Scientist: How does a small helical binder grip a site where charged arginines lie among greasy leucines and exposed backbone? The target is a bacterial CENP-V/GFA domain-containing protein.

Its sequence is: MHTLTGACHCGNIHIAIALTQSPDRYAPRACDCDFCRKHGASYLSDPHGSMQLEVRDADFMVKYRHGSQLADFLLCSRCGVLIGVLYQDGNRRYGTVNCAALQQTAALGIPVSVSPRLLAGSEKTARWSALWFPDVVITTAKP

The starting minibinder, 63 residues long, is: QKQTAEDADKALQDKKIAKALSKLMEQYGLTQAQYDRLVEEFYQSLKKDPETAEKILDEILAQ

Computed backbone of the complex, before any changes:
């Protein structure tokens, strides 16, 4: 297990992920949709790893949906940093992290361009279930 | 009642796909980057040619 950590700029949302492989064996996925390009976002996940978010003030954690409206883009509204994307499938929450919010990214592989916008809704959700961290844990210190 | 059966069939197919892709990762010792690429290619193939994608899936699970 390899632990990477990160946070938004103001410190409201902290990220901890555990990867099952050495970081150099991962290629962040740069989504080519307009929203992700505007953020310069690339996403990292491991379906056998773990992702945890610690939120100090939930009032500044916001979710944004666009396109097919199937996933929540998670942002800190206090500093504007995109943390990642979440998908709720019944009782299971899948997630992926924006590498721009991580600290130890120099060892990651070269990002690749992906076009999930070309998939139908059920294909998108199936893809997320196959790629993303399962059972994402979000803890908040303040309602 | 038929709608409930169709939902159950889709849920079983999604689990079958997830199981097959995870089996490939473990069986061949794939890097996460290699696994991610196979997942991307599989879902693009499923969209373009569902019949061929289903045959590949069946072959993976039969191993």
């Amino acid at each position: 297990m390899h632990t990477l950590t990160g946070a938004c700029h103001c410190g409201n949302i902290h990220i901890a992920i555990a990867l099952t492989q050495s970081p150099d064996r991962y290629a962040p996925r740069a989504c080519d949709c307009d929203f992700c390009r505007k953020h310069g976002a690339s996403y990292l996940s491991d379906p056998h790893g773990s992702m945890q978010l610690e939120v100090r003030d939930a009032d500044f954690m916001v979710k944004y949906r666009h396109g097919s409206q199937l996933a929540d883009f998670l942002l800190c509204s206090r500093c504007g940093v995109l943390i990642g994307v979440l998908y709720q499938d019944g009782n299971r929450r899948y997630g992926t992290v924006n590498c721009a919010a991580l600290q130890q990214t120099a060892a990651l592989g070269i990002p690749v361009s992906v076009s999930p916008r070309l998939l139908a809704g059920s294909e998108k959700t199936a893809r997320w279930s196959a790629l993303w961290f399962p059972d994402v844990v979000i803890t908040t210190a303040k309602p | 009642q038929k709608q409930t059966a169709e939902d159950a069939d889709k849920a079983l197919q999604d689990k079958k796909i997830a199981k097959a892709l995870s089996k490939l990762m473990e069986q061949y010792g794939l890097t996460q980057a290699q696994y991610d690429r196979l997942v991307e290619e599989f879902y693009q193939s499923l969209k373009k040619d569902p019949e061929t994608a289903e045959k590949i899936l069946d072959e993976i699970l039969a191993q």

Colleague: It has to cover nonpolar surface while giving polar groups partners in place of water. This one begins mainly with its second helix and the preceding loop. All structures and binding effects here are computed, not measured. Each mutant is compared with the baseline, the best design so far.

Scientist: What does T31S/A33K do to the binder?

Colleague: It is predicted to destabilize the complex. Loop residue T31 rests on target R25, while A33, early in helix 2, fits against target Y26 and A27. The mutant has no reliable placement. Lysine may be too bulky for alanine's spot, though the two effects aren't separated.

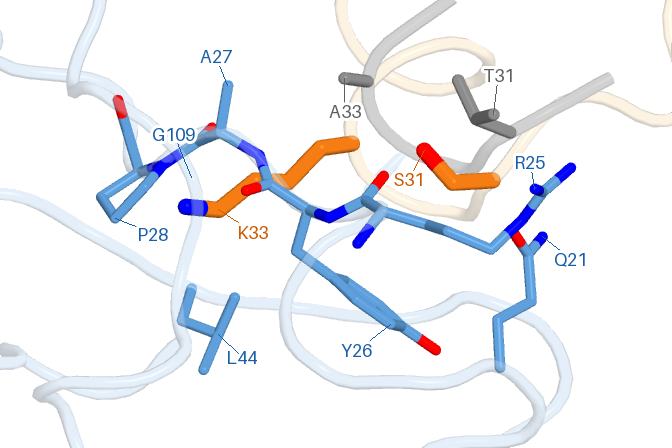
T31S/A33K overlaid on the baseline pose near target R25, Y26 and A27, with old side chains gray, new ones orange and target residues blue. Only one of the repeated predictions is pictured each time, with dashes for its possible hydrogen bonds; the discussion ignores those that don't recur across predictions.

Scientist: And K10R/D36K?

Colleague: A large predicted loss. K10 in helix 1 only grazes target S122, but D36 in helix 2 forms a salt bridge with target R29. No dependable pose emerges, plausibly because lysine puts a positive charge opposite that arginine.

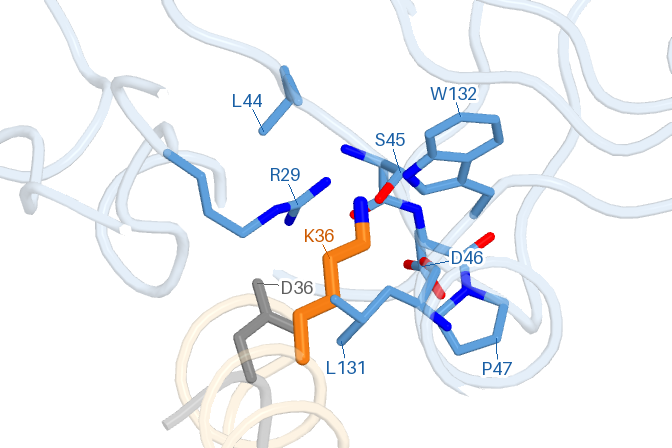
D36K overlaid on the baseline pose near target R29 and L131.

Scientist: What about I17Y, in helix 1?

Colleague: It is predicted to be helpful and becomes the baseline. Neither side chain touches the target consistently, and binder L30 loses its backbone hydrogen bond to target Q21, so the contacts don't explain the gain.

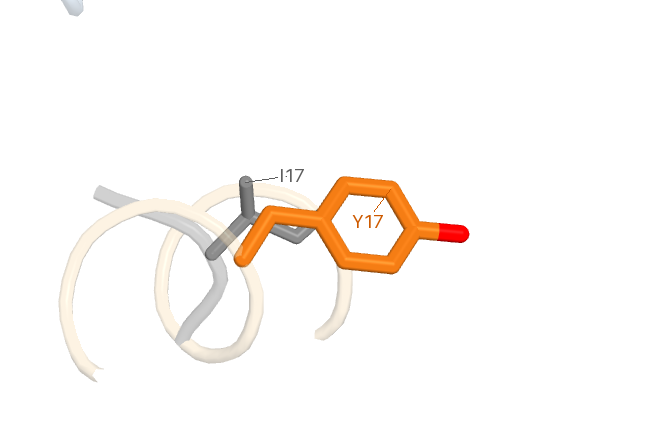
I17Y, with no target residue close enough to draw.

Scientist: How does G29D/Y43E fare?

Colleague: It is predicted to be very harmful. Loop residue G29 just brushes target R25, whereas Y43 in helix 2 lies against target L119, A126 and R127. The mutant's placement is uncertain, but glutamate probably cannot replace a broad ring on that surface.

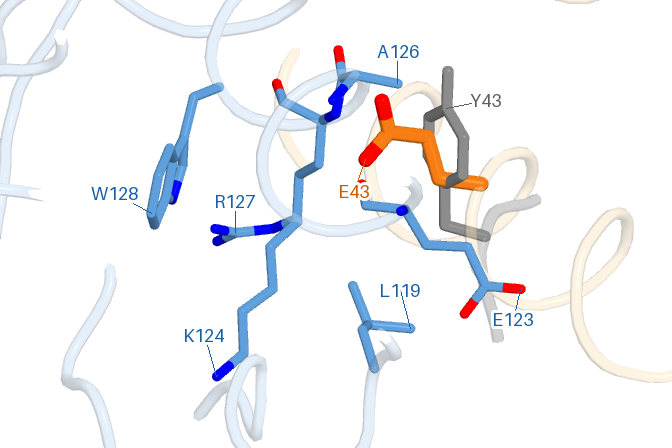
Y43E overlaid on the baseline pose near target L119, A126 and R127.

Scientist: What comes of L30V/Q44I?

Colleague: A predicted loss. In the loop, V30 regains the backbone hydrogen bond to target Q21. In helix 2, however, I44 gives up glutamine's contact with target L119, and binder K47 leaves target L118. The lost packing may outweigh the recovered bond.

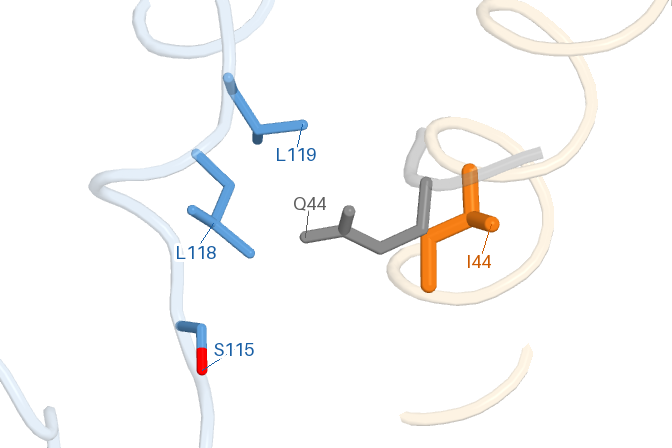
Q44I beside target S115, L118 and L119.

Scientist: And K10L/D14S, both in helix 1?

Colleague: The pair is predicted to be harmless but no real help, so the baseline stays. L10 touches target S122 as lysine does, and S14 settles against target A126, which aspartate only skims. These two charges seem dispensable in this setting.

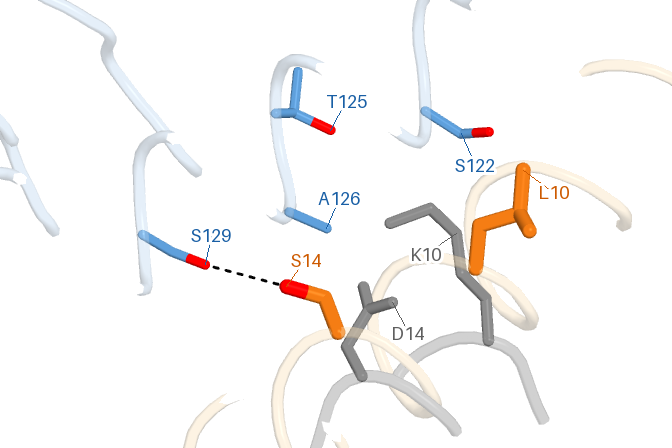
K10L/D14S beside target S122, T125, A126 and S129.

Scientist: What happens with T31Q/V39E?

Colleague: It is predicted to destabilize the complex greatly. In the baseline, T31 meets target R25 and V39, midway along helix 2, meets target L131. The mutant cannot be placed reliably. Burying a carboxylate against leucine would cost it its water, though the loop substitution may contribute too.

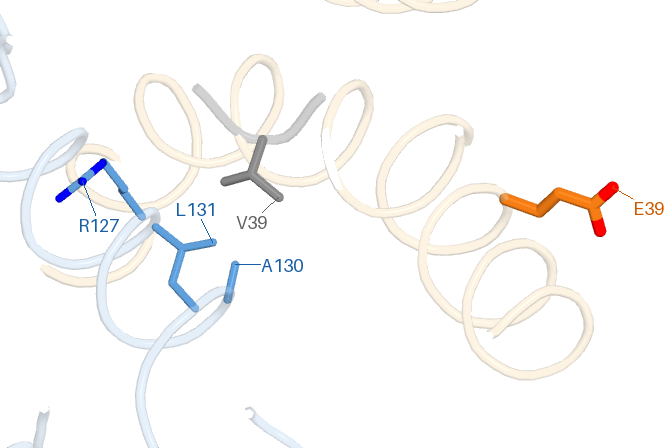
V39E overlaid on the baseline pose near target R127, A130 and L131.

Scientist: What about the smaller side chains of A33G/Y43S?

Colleague: The predicted loss is large, with no trustworthy pose. Glycine removes the methyl group facing target Y26 and A27 and may loosen the helix. Serine removes the ring covering target L119, A126 and R127. Either could be responsible.

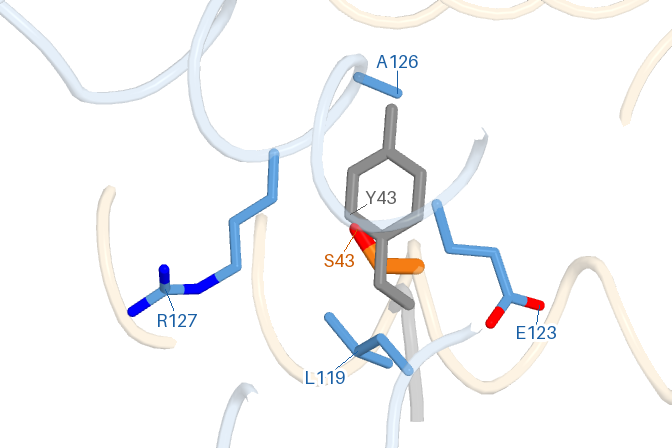
Y43S beside target L119, E123, A126 and R127.

Scientist: And Q32N/D36F?

Colleague: That is predicted to be very harmful. Q32 starts helix 2, making backbone hydrogen bonds with target Q21 and R25 and leaning on target Y26 and D46. The new arrangement is unresolved, but asparagine has less reach, and phenylalanine cannot keep D36's salt bridge to target R29.

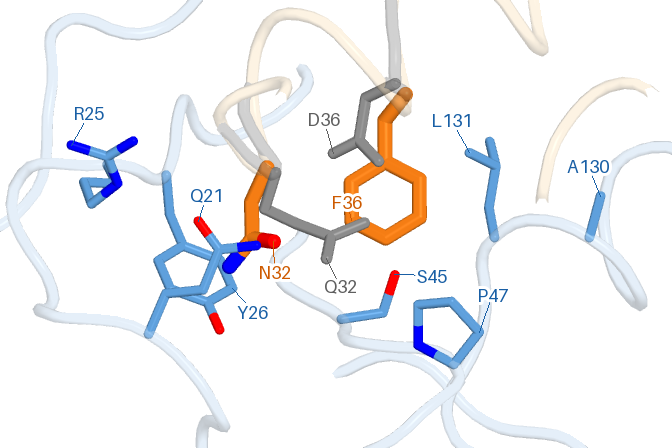
Q32N/D36F overlaid on the baseline pose near target Q21, R25, Y26 and L131.

Scientist: How about E40Y/Y43L?

Colleague: A large predicted loss, without a dependable pose. E40 in helix 2 touches target V114 and pairs with target R127, which binder Y43 also contacts. Removing both the charge and the flat ring at 43 probably weakens two holds on one arginine.

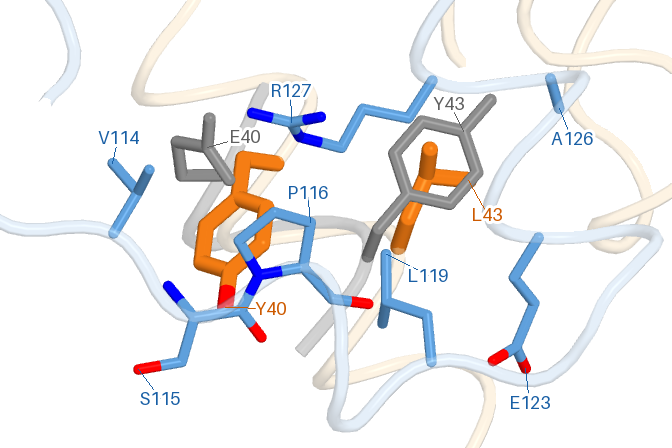
E40Y/Y43L overlaid on the baseline pose near target V114, L119 and R127.

Scientist: What does G29K/Y43F do?

Colleague: It is predicted to stabilize the complex greatly, and both substitutions join the baseline. K29 makes no lasting target contact, and F43 keeps tyrosine's partners, target L119, A126 and R127. Binder K10 gains a hydrogen bond to target T125, while binder D14 meets target A126 but nears the like charge of target D89. Dropping the hydroxyl may make the ring easier to bury, although neither substitution is isolated.

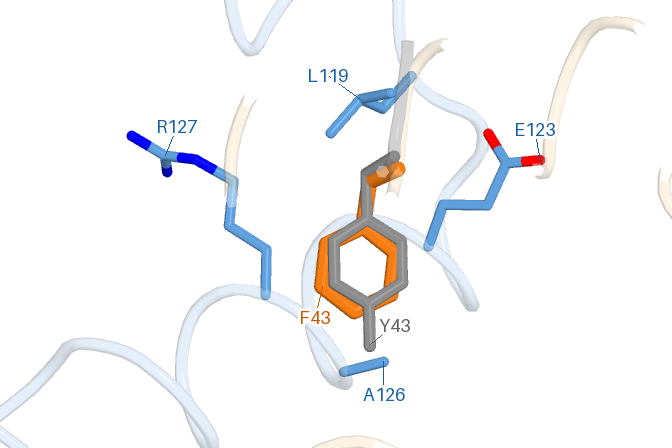
Y43F beside target L119, E123, A126 and R127.

Scientist: And Y35L/E40R?

Colleague: Predicted to be very harmful, it has no reliable placement. Y35 in helix 2 lies against target P47 and L131 and hydrogen-bonds to the backbone of target A130, a bond leucine's side chain cannot make. R40 would also turn attraction to target R127 into repulsion.

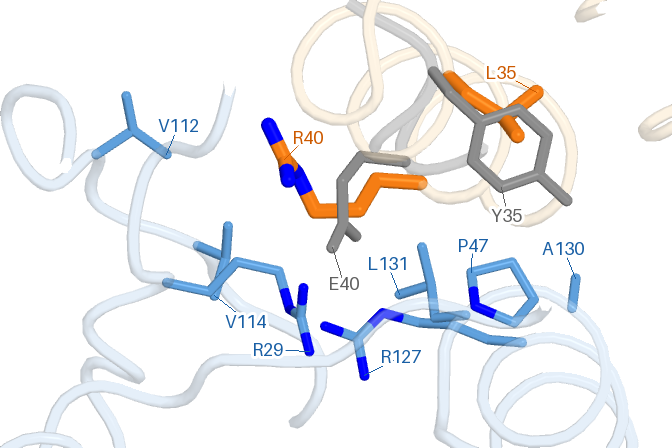
Y35L/E40R overlaid on the baseline pose near target P47, R127, A130 and L131.

Scientist: What about F43Y/Q44A?

Colleague: It is a predicted loss. The ring keeps its partners, while A44 drops a faint contact with target L119. Binder Y17, A18 and K47 also part from target A126, A130 and E123, respectively. This fits a preference for phenylalanine, but Q44A may share the blame.

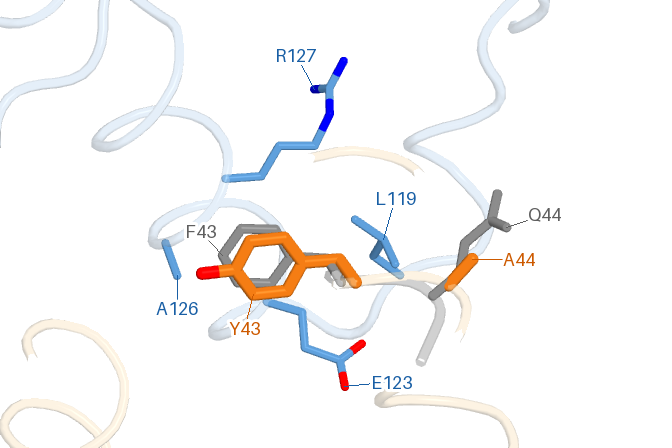
F43Y/Q44A beside target L119, E123, A126 and R127.

Scientist: How does E40D compare?

Colleague: It is predicted to be neutral, so the baseline keeps E40. The shorter aspartate loses packing against target V114 and R127 but retains the salt bridge to that arginine. Charge appears to matter more than length here.

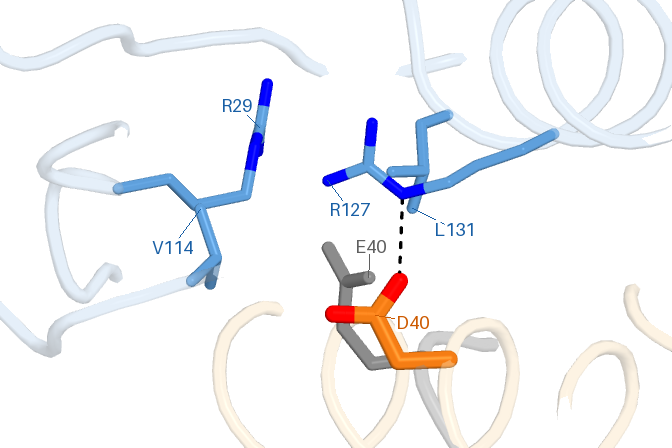
E40D beside target R29, V114, R127 and L131.

Scientist: And M25G/T31S?

Colleague: A predicted gain, and both are carried forward. In helix 1, G25 sheds methionine's glancing contacts with target Q21 and H48, while S31 still rests on target R25. Binder K10 trades target S122 and T125 for a salt bridge with target E123. Binder D14 leaves target D89 and hydrogen-bonds to target S122. A shift of helix 1 may improve charge pairing. Serine's presence here also points toward A33K as the trouble in T31S/A33K.

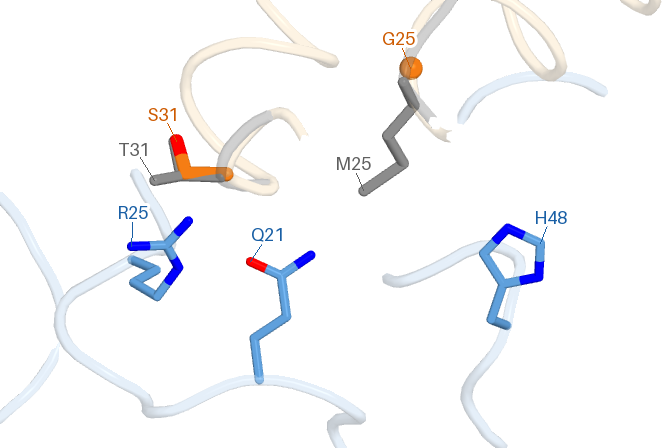
M25G/T31S beside target Q21, R25 and H48.

Scientist: What does L21F do in helix 1?

Colleague: It is predicted to destabilize the complex. Leucine has no consistent target contact, whereas F21 reaches target A130, and binder Y17 and Y35 gain contacts with target A126 and P47. But K10 loses its salt bridge to target E123, and D14 its hydrogen bond to target S122. The added packing apparently doesn't repay those losses.

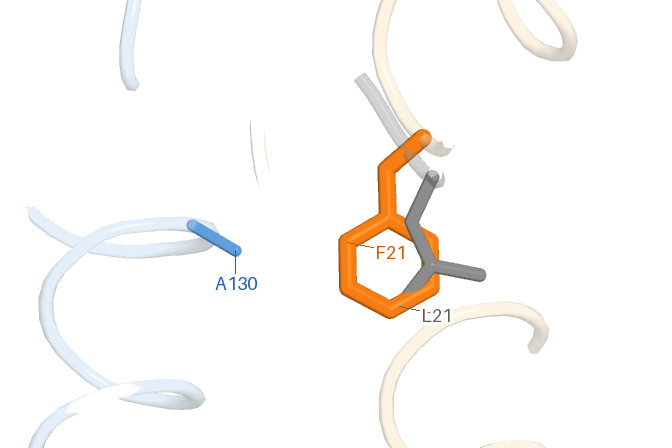
L21F beside target A130.

Scientist: Which design comes out best overall?

Colleague: The one carrying I17Y/M25G/G29K/T31S/Y43F, a large predicted gain over the start, with a confidently modelled interface.

Its sequence is: QKQTAEDADKALQDKKYAKALSKLGEQYKLSQAQYDRLVEEFFQSLKKDPETAEKILDEILAQ

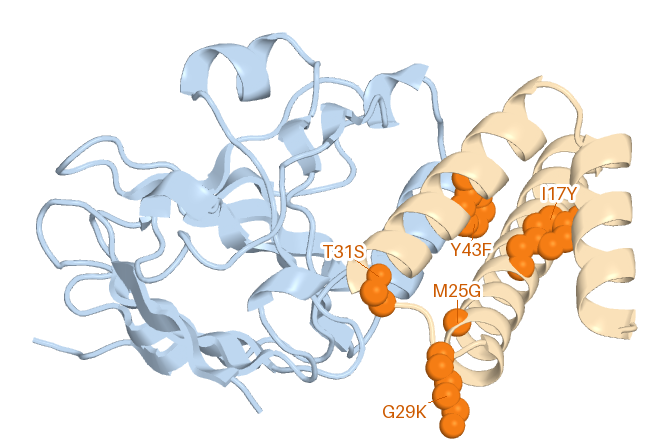
The final complex, with the target pale blue, the binder pale orange and side chains that differ from the start as orange spheres.

Scientist: So what does this target want from a binder?

Colleague: The predictions favor an interface carried by helix 2. Acids at binder positions 36 and 40 meet target R29 and R127, with either aspartate or glutamate serving at 40. Q32 and a small A33 hold the backbone of target R25. Y35 bonds to target A130 and, with nonpolar V39, covers target L131. An aromatic ring at 43, apparently best as phenylalanine, spans target L119, A126 and R127. Helix 1 adds more adaptable polar contacts, with K10, D14 and K15 meeting target E123, S122 and D89.

Most substitutions come paired, so individual blame is inferred. Still, the predictions argue against removing or reversing the acids at 36 and 40, putting charge at 33, 39 or 43, losing the rings at 35 and 43, and adding bulk at 21 at the expense of polar contacts.